The target was a bacterial PAS domain-containing protein: MPTELMDRSMLAEPGDAVEFITNILQASTEYSIIGKNLDGDILLWNEGAHRLYGYAPEEVVGKANSSILHTPEDIAAGRPQEIMEIALKQGKWEGTFQRVQKSGERFPARVVITPRRDSSGRPVGFLLTWIMHGG

The starting antibody Fv, numbered sequentially along each chain (H: heavy, L: light, target residues unprefixed): VH: EVKLVESGGGLVQPGGSLKLSCATSGFTFSDFYMYWVRQNSEKRLEWVAFIDPVNGNTFYADIVKGRFTISRDNAKNTLYLQMSRLKSEDTAMYYCTRFEKKSNLSTGNFQRIYDWGQGTLVTVSA VL: DIQMTQTTSSLSASLGDRVTISCRASQDVSGLLNWYQQKPDGTVKLLIFYADDLQSGVPSRFSGSGSGTDYSLTISNLEQEDIATYFCQQLQSPLRTFGGGTKLEIL

In silico complex, binder last:
């Protein structure tokens, strides 16, 4: 049996697990947490991401592609694709992007990109987290 | 066989202009990012400009911005570099290069295509 | 611009040696670094992409390593055909600057 990540005694219904995980993600207000598929479509957008970028989840989840967070120069250079490829090959990419807020304001952010995989190990998307470096 | 053939180099006085061409064959030109890279007499390589394959957006090194224009003609499979207000520092061998990633993220199949031409020499001298 | 420094401009070694060529970036390039080989006739080949991935068709005696600002290209079991100049290039910014090159000569 794999190690359980959470206490199943509190998960009587399928919706209980979703609610619990959602509450944990929203409580992580000090971290931007974004889930996306392989095409970059946004599937998950926590309160930390809302605070960092200015988009509410209702504006982006199921409606927007993570390309809206990149500068036009990075898109044109193909840099987001390069980062996703490294993350898949090495299990992670950590580094700095210039990011774009809803207001259009740019800011540097150090992010970690990790692949999401199904039970057979095939990639299905990415998790993007923002890391604040002390300085 | 992939070929990238630069032409249009030569001797030009400071302040002059030249237009470089890169005739390509053996691949689907419209699919590729195209670059100009130059190598000076000290053998230092410098990125000059690139043009994306989709919208034709162009990007330039600061030292050539405003003086050089990269363009592509997908119908003729040809990349161009229009150079104006040339300076002695622009003396270099100019290479046409191509880049494409053929990747399938779902399977992890990543291919890298990097090819360089043989170059065309530009000399800027009084 | 991100400046790329290869402090060793020229290196001499014997056949069969292991040589290491260094490249330093002025800021973190997060593994977005390529290595190129330029033969004496001027032809240029990609050897290593993303710091440590070997390009298809490149001999396994070539390898790359490094992270952050410091990167290395290693050639094990040096062969005559490895006489060339080796350049690093960062991909972290769209400006994609190169190092100054390291010329490798066989004694």
């Amino acid at each position: 049996m794999p190690t359980e990540l959470m206490d199943r005694s509190m998960l009587a219904e399928p919706g209980d697990a979703v609610e619990f995980i959602t509450n944990i993600l929203q409580a992580s207000t000090e971290y931007s947490i974004i889930g996306k598929n392989l095409d970059g479509d946004i599937l998950l957008w926590n309160e930390g991401a809302h605070r960092l970028y200015g988009y509410a989840p209702e504006e982006v989840v199921g409606k927007a592609n993570s390309s809206i967070l990149h500068t036009p120069e990075d898109i044109a250079a193909g840099r987001p694709q390069e980062i996703m490829e490294i993350a898949l090959k090495q299990g992670k990419w950590e580094g700095t992007f210039q990011r774009v807020q809803k207001s259009g304001e740019r800011f540097p952010a150090r992010v970690v990109i990790t692949p999401r995989r199904d039970s057979s190990g095939r990639p299905v998307g990415f998790l993007l987290t923002w890391i604040m470096h002390g300085g | 066989e992939v070929k990238l053939v630069e032409s249009g180099g030569g001797l030009v006085q400071p302040g002059g202009s030249l237009k470089l061409s890169c005739a390509t064959s053996g691949f689907t030109f419209s699919d590729f990012y195209m670059y100009w890279v130059r190598q000076n007499s000290e053998k230092r390589l410098e990125w000059v400009a690139f043009i994306d394959p989709v919208n034709g957006n162009t990007f330039y090194a600061d030292i050539v911005k405003g003086r050089f224009t990269i363009s592509r003609d997908n119908a003729k499979n040809t990349l161009y570099l229009q150079m104006s207000r040339l300076k002695s520092e622009d003396t270099a061998m100019y290479y046409c290069t191509r880049f494409e990633k053929k990747s399938n993220l779902s399977t992890g199949n990543f291919q890298r295509i990097y090819d360089w031409g043989q170059g065309t020499l530009v000399t800027v001298s009084a | 611009d991100i400046q790329m420094t290869q402090t060793t401009s020229s290196l001499s070694a014997s056949l069969g040696d292991r040589v290491t060529i260094s490249c330093r970036a002025s800021q973190d390039v997060s593994g977005l670094l390529n290595w190129y080989q330029q033969k004496p006739d001027g032809t240029v080949k990609l050897l290593i992409f993303y710091a440590d991935d070997l390009q298809s068709g490149v001999p396994s005696r070539f390898s790359g390593s490094g992270s952050g600002t410091d990167y290395s290209l290693t050639i094990s079991n040096l062969e005559q055909e490895d006489i060339a100049t080796y350049f690093c290039q960062q991909l972290q910014s769209p400006l994609r600057t190169f190092g100054g090159g390291t010329k490798l000569e066989i004694l």

All structures and binding outcomes here are computed predictions, with no experimental measurements behind them.

## Trial 1: L:S30A

L:Ser30 in CDR-L1 lay against Trp93 and made a backbone hydrogen bond to it. The S30A variant was predicted to bind more strongly than the starting design and became the baseline. Alanine kept both contacts, and L:Leu32 also reached Trp93. The hydroxyl appeared dispensable, and a less polar residue may have suited the indole ring better.

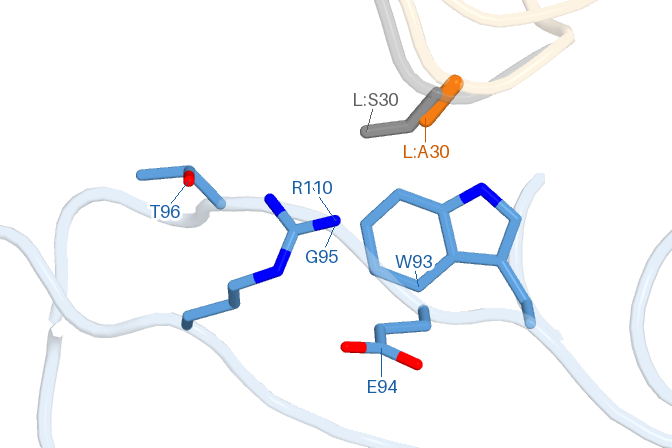
L:S30A near Trp93, Glu94 and Thr96, with the old side chain gray, the new one orange and target residues blue. Here and below, any dashes link polar atoms that lie close in one sampled model; the text counts only contacts that most of the models share.

## Trial 2: L:L91Y

L:Leu91 in CDR-L3 only grazed Arg79 and Glu82. The L91Y substitution severely compromised predicted affinity and was dropped. The complex could not be modelled with confidence, so no contacts explained the loss, though the larger ring may have lacked room.

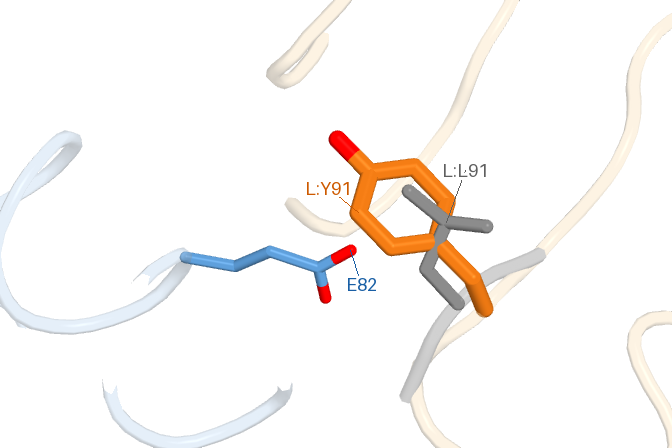
L:L91Y beside the target's Glu82.

## Trial 3: L:D52G

L:Asp52 in CDR-L2 formed a salt bridge with Lys89. Following D52G, the binder was expected to bind about as strongly as before, and the baseline stood. Glycine made no lasting target contact. Neighbouring L:Asp53, which paired with Lys89 in the starting design, may have made this bridge redundant.

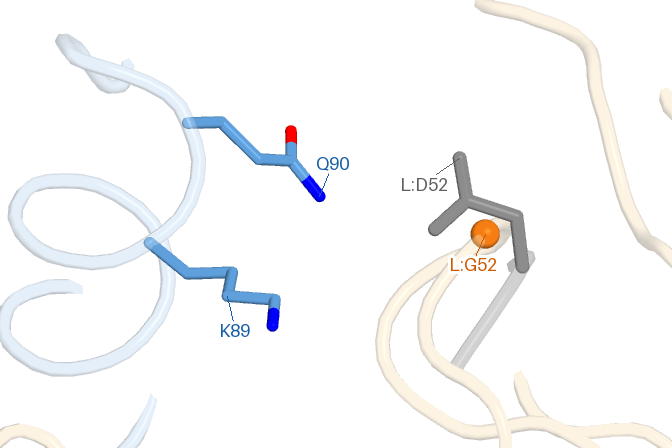
L:D52G with the target's Lys89 and Gln90.

## Trial 4: L:D28L

L:Asp28 in CDR-L1 formed a salt bridge with Arg110. The modelled interface after D28L was plausibly more stable, and the substitution joined the baseline. Leucine itself found no steady partner. Instead, L:Gln92 gained a hydrogen bond to Trp93, L:Leu32 met Glu82 and H:Leu105 met Met84, while L:Ala30 lost its hold on Trp93. The benefit was probably indirect, arising from a shift in how the binder sat.

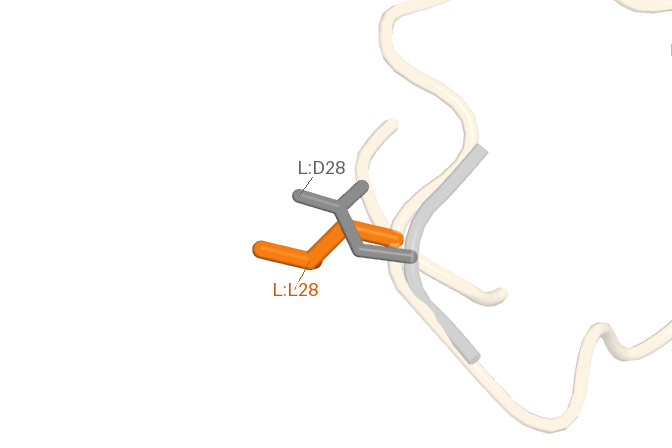
L:D28L with the old binder overlaid on the new pose and no target residue near enough to draw.

## Trial 5: H:R112M

H:Arg112 in CDR-H3 made a salt bridge with Glu85. The R112M variant was predicted to bind far more weakly than the baseline and was discarded. Methionine had no consistent target contact, and new heavy-chain contacts around Pro72 and Ala76 did not compensate. A long but neutral side chain apparently could not replace the positive charge facing Glu85.

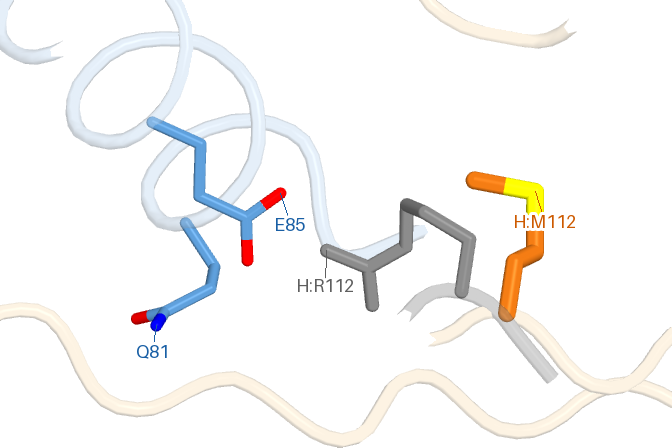
H:R112M with the target's Gln81 and Glu85.

## Trial 6: L:S93N

L:Ser93 in CDR-L3 made only glancing contact with Arg79. The S93N substitution left predicted affinity about the same and was not kept. Asparagine stayed equally marginal, suggesting that neither small polar side chain contributed much here.

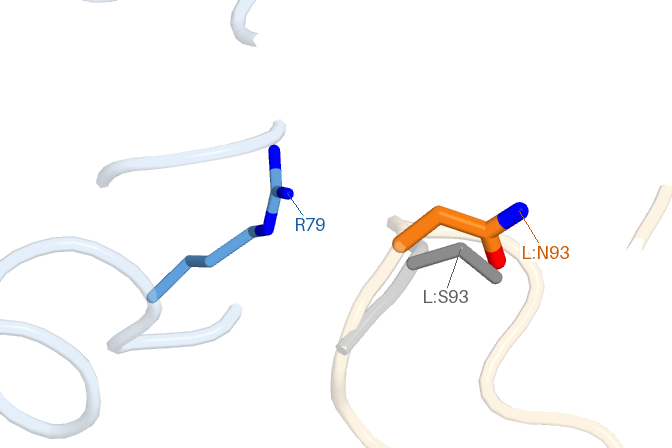
L:S93N beside the target's Arg79.

## Trial 7: L:G31E

L:Gly31 in CDR-L1 sat just within reach of Ile86 and Gln90. Following G31E, the binder was expected to bind much more weakly, so glycine stayed. Glutamate rested against Ile86, while L:Gln92 lost its hydrogen bond to Trp93 and H:Leu105 left Met84 and Phe126. Placing a carboxylate against a hydrophobic residue may have been costly, as may the added bulk.

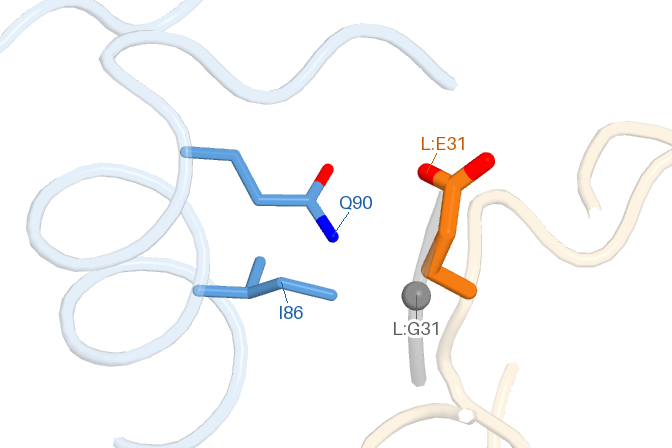
L:G31E with the target's Ile86 and Gln90.

## Trial 8: L:G31M

The same L:Gly31, lightly touching Ile86 and Gln90, was changed to methionine. The modelled interface after G31M was plausibly far less stable, and the baseline was retained. Methionine merely brushed those residues, and L:Gln92 lost both its hydrogen bond and its packing with Trp93. Since charged and nonpolar replacements both fared badly, glycine's small size or backbone freedom was the likelier requirement.

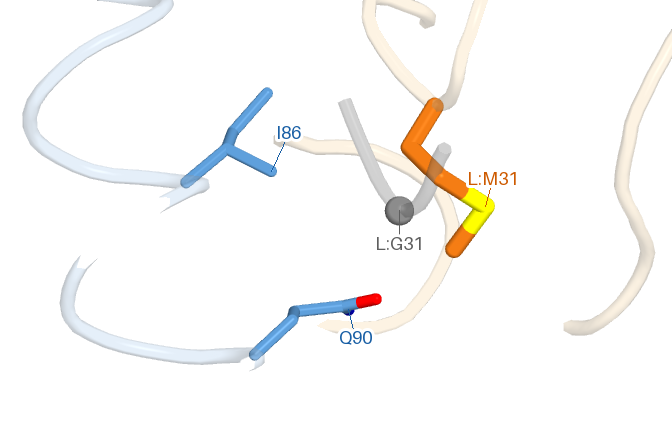
L:G31M with the target's Ile86 and Gln90.

## Trial 9: L:A30M

In the baseline, L:Ala30 only skimmed Ile86, Gln90 and Trp93. The A30M variant was predicted to show stronger binding and was carried forward. Methionine packed against Lys92 and Trp93, although H:Leu105 lost contact with Met84 and Phe126. Its flexible, nonpolar side chain probably covered parts of the indole and the lysine's hydrocarbon stem that alanine could not reach.

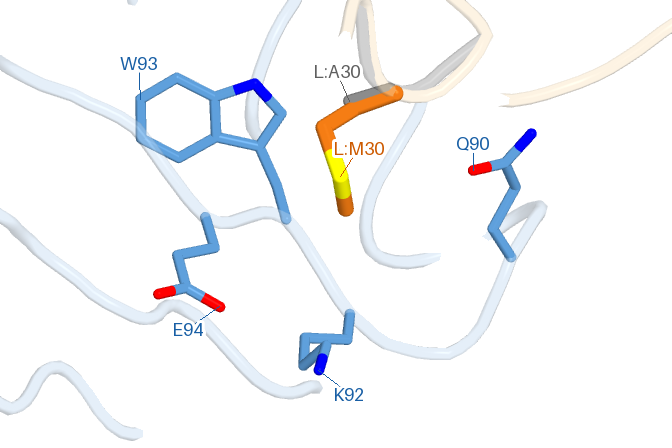
L:A30M with the target's Gln90, Lys92, Trp93 and Glu94.

## Trial 10: H:K101L

H:Lys101 in CDR-H3 lay along Gln81 and Glu82, forming a salt bridge with the latter. The K101L substitution roughly preserved computed affinity and was not adopted. Leucine kept only the Gln81 contact, while heavy-chain packing shifted around Ala76. The bridge may have been expendable because L:Arg96 also paired with Glu82.

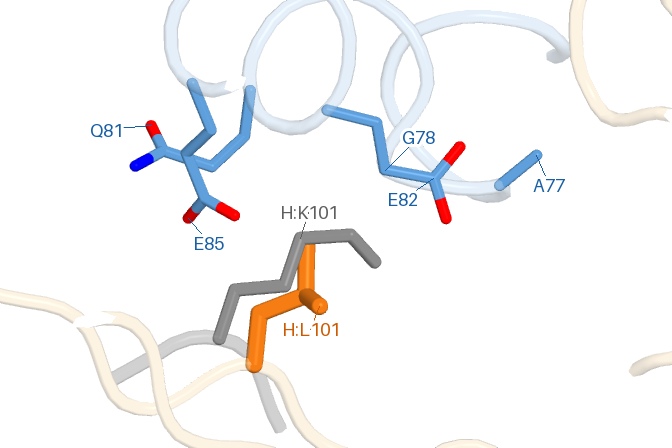
H:K101L near the target's Gln81, Glu82 and Glu85.

## Trial 11: L:Q92Y

L:Gln92 in CDR-L3 packed against Trp93 and hydrogen-bonded to it and to the Glu94 backbone, while its own backbone bonded to Arg79. Following Q92Y, predicted binding was much weaker, and glutamine was retained. Tyrosine preserved the Arg79 bond and Trp93 packing but exchanged the other bonds for one to the Thr96 backbone. L:Met30 also lost Lys92. The amide probably fitted a local hydrogen-bond geometry that the bulkier phenol could not match.

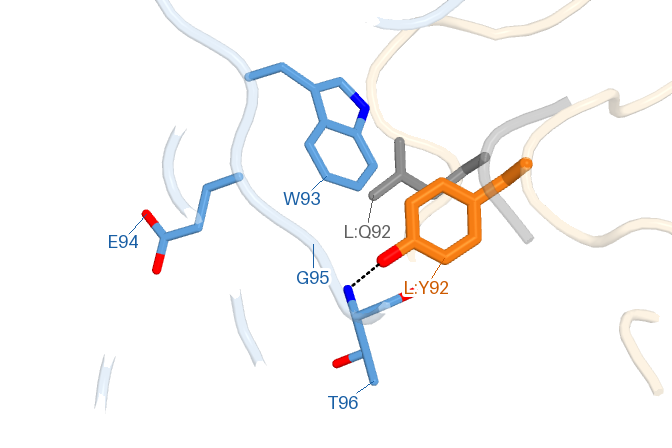
L:Q92Y with the target's Trp93, Glu94, Gly95 and Thr96.

## Trial 12: H:R112Y

H:Arg112, still paired with Glu85, was changed to tyrosine. The modelled interface after R112Y was plausibly less stable, so arginine stayed. Tyrosine lost the salt bridge and only grazed Glu82. Together with the methionine result, this pointed to a need for positive charge that neither neutral side chain met.

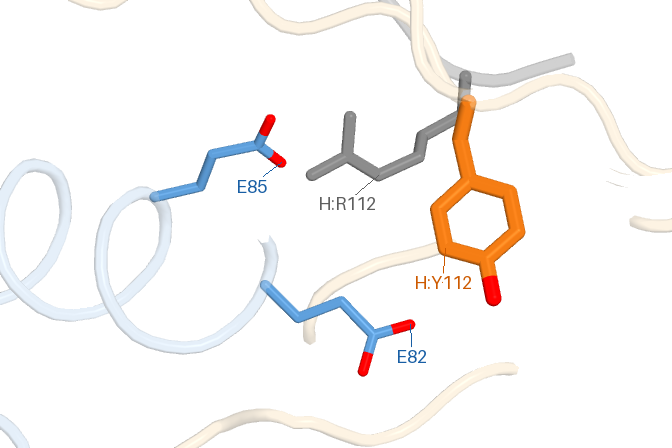
H:R112Y with the target's Glu82 and Glu85.

## Trial 13: L:M30S

L:Met30, resting against Lys92 and Trp93, was returned to the original serine. The M30S variant was expected to bind far more weakly than the baseline and was set aside. Serine still touched Trp93 and bonded to the Glu94 backbone, but it lost Lys92, and L:Gln92 lost its own bond to Glu94. Across serine, alanine and methionine, nonpolar surface seemed to matter more here than a hydroxyl's hydrogen bond.

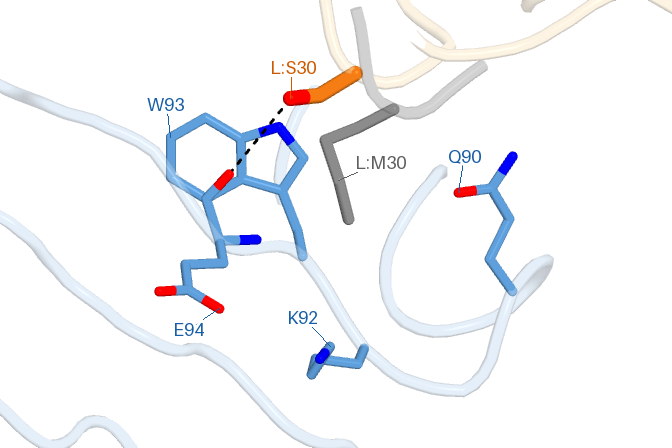
L:M30S with the target's Gln90, Lys92, Trp93 and Glu94.

## Trial 14: L:P94R

L:Pro94 in CDR-L3 leaned against Arg79. The P94R substitution compromised predicted affinity and was not kept. Arginine gained a hydrogen bond to Thr71 and a salt bridge with Asp74, but brought its positive charge close to Arg79. That repulsion, perhaps with the loss of proline's rigidity, likely outweighed the new bonds.

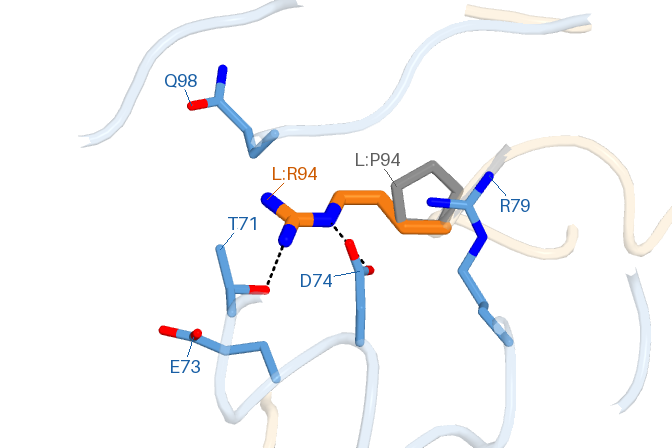
L:P94R near the target's Thr71, Asp74 and Arg79.

## The resulting design

The best design came from trial 9 and differed from the start by L:D28L and L:S30M. It had a confidently modelled interface and was predicted to bind far more strongly than the starting Fv.

Its sequence was: VH: EVKLVESGGGLVQPGGSLKLSCATSGFTFSDFYMYWVRQNSEKRLEWVAFIDPVNGNTFYADIVKGRFTISRDNAKNTLYLQMSRLKSEDTAMYYCTRFEKKSNLSTGNFQRIYDWGQGTLVTVSA VL: DIQMTQTTSSLSASLGDRVTISCRASQLVMGLLNWYQQKPDGTVKLLIFYADDLQSGVPSRFSGSGSGTDYSLTISNLEQEDIATYFCQQLQSPLRTFGGGTKLEIL

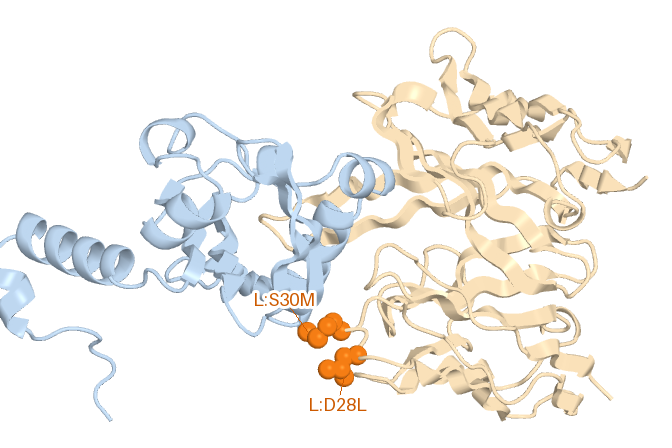
The whole final complex, with the target pale blue, the binder pale orange and the side chains from L:D28L and L:S30M as orange spheres.

## What the predictions favored

Around Trp93, the predictions favored a long nonpolar side chain at L:30, glycine at L:31 and glutamine's hydrogen-bonding amide at L:92. Leucine was preferred to aspartate at L:28, apparently indirectly. Along the target's helix, they favored arginine at H:112 opposite Glu85. H:Leu105 and H:Phe110 covered Leu88, L:Leu32 and L:Tyr50 covered Ile86, and H:Tyr33 and H:Phe50 covered Ala76 and Ala77, though none of these positions was varied.

The salt bridges from L:Asp52 and H:Lys101 were individually dispensable, and L:93 tolerated asparagine. The predictions disfavored tyrosine at L:91 or L:92, long side chains at L:31, serine at L:30, neutral replacements at H:112, and arginine at L:94 beside the target's Arg79.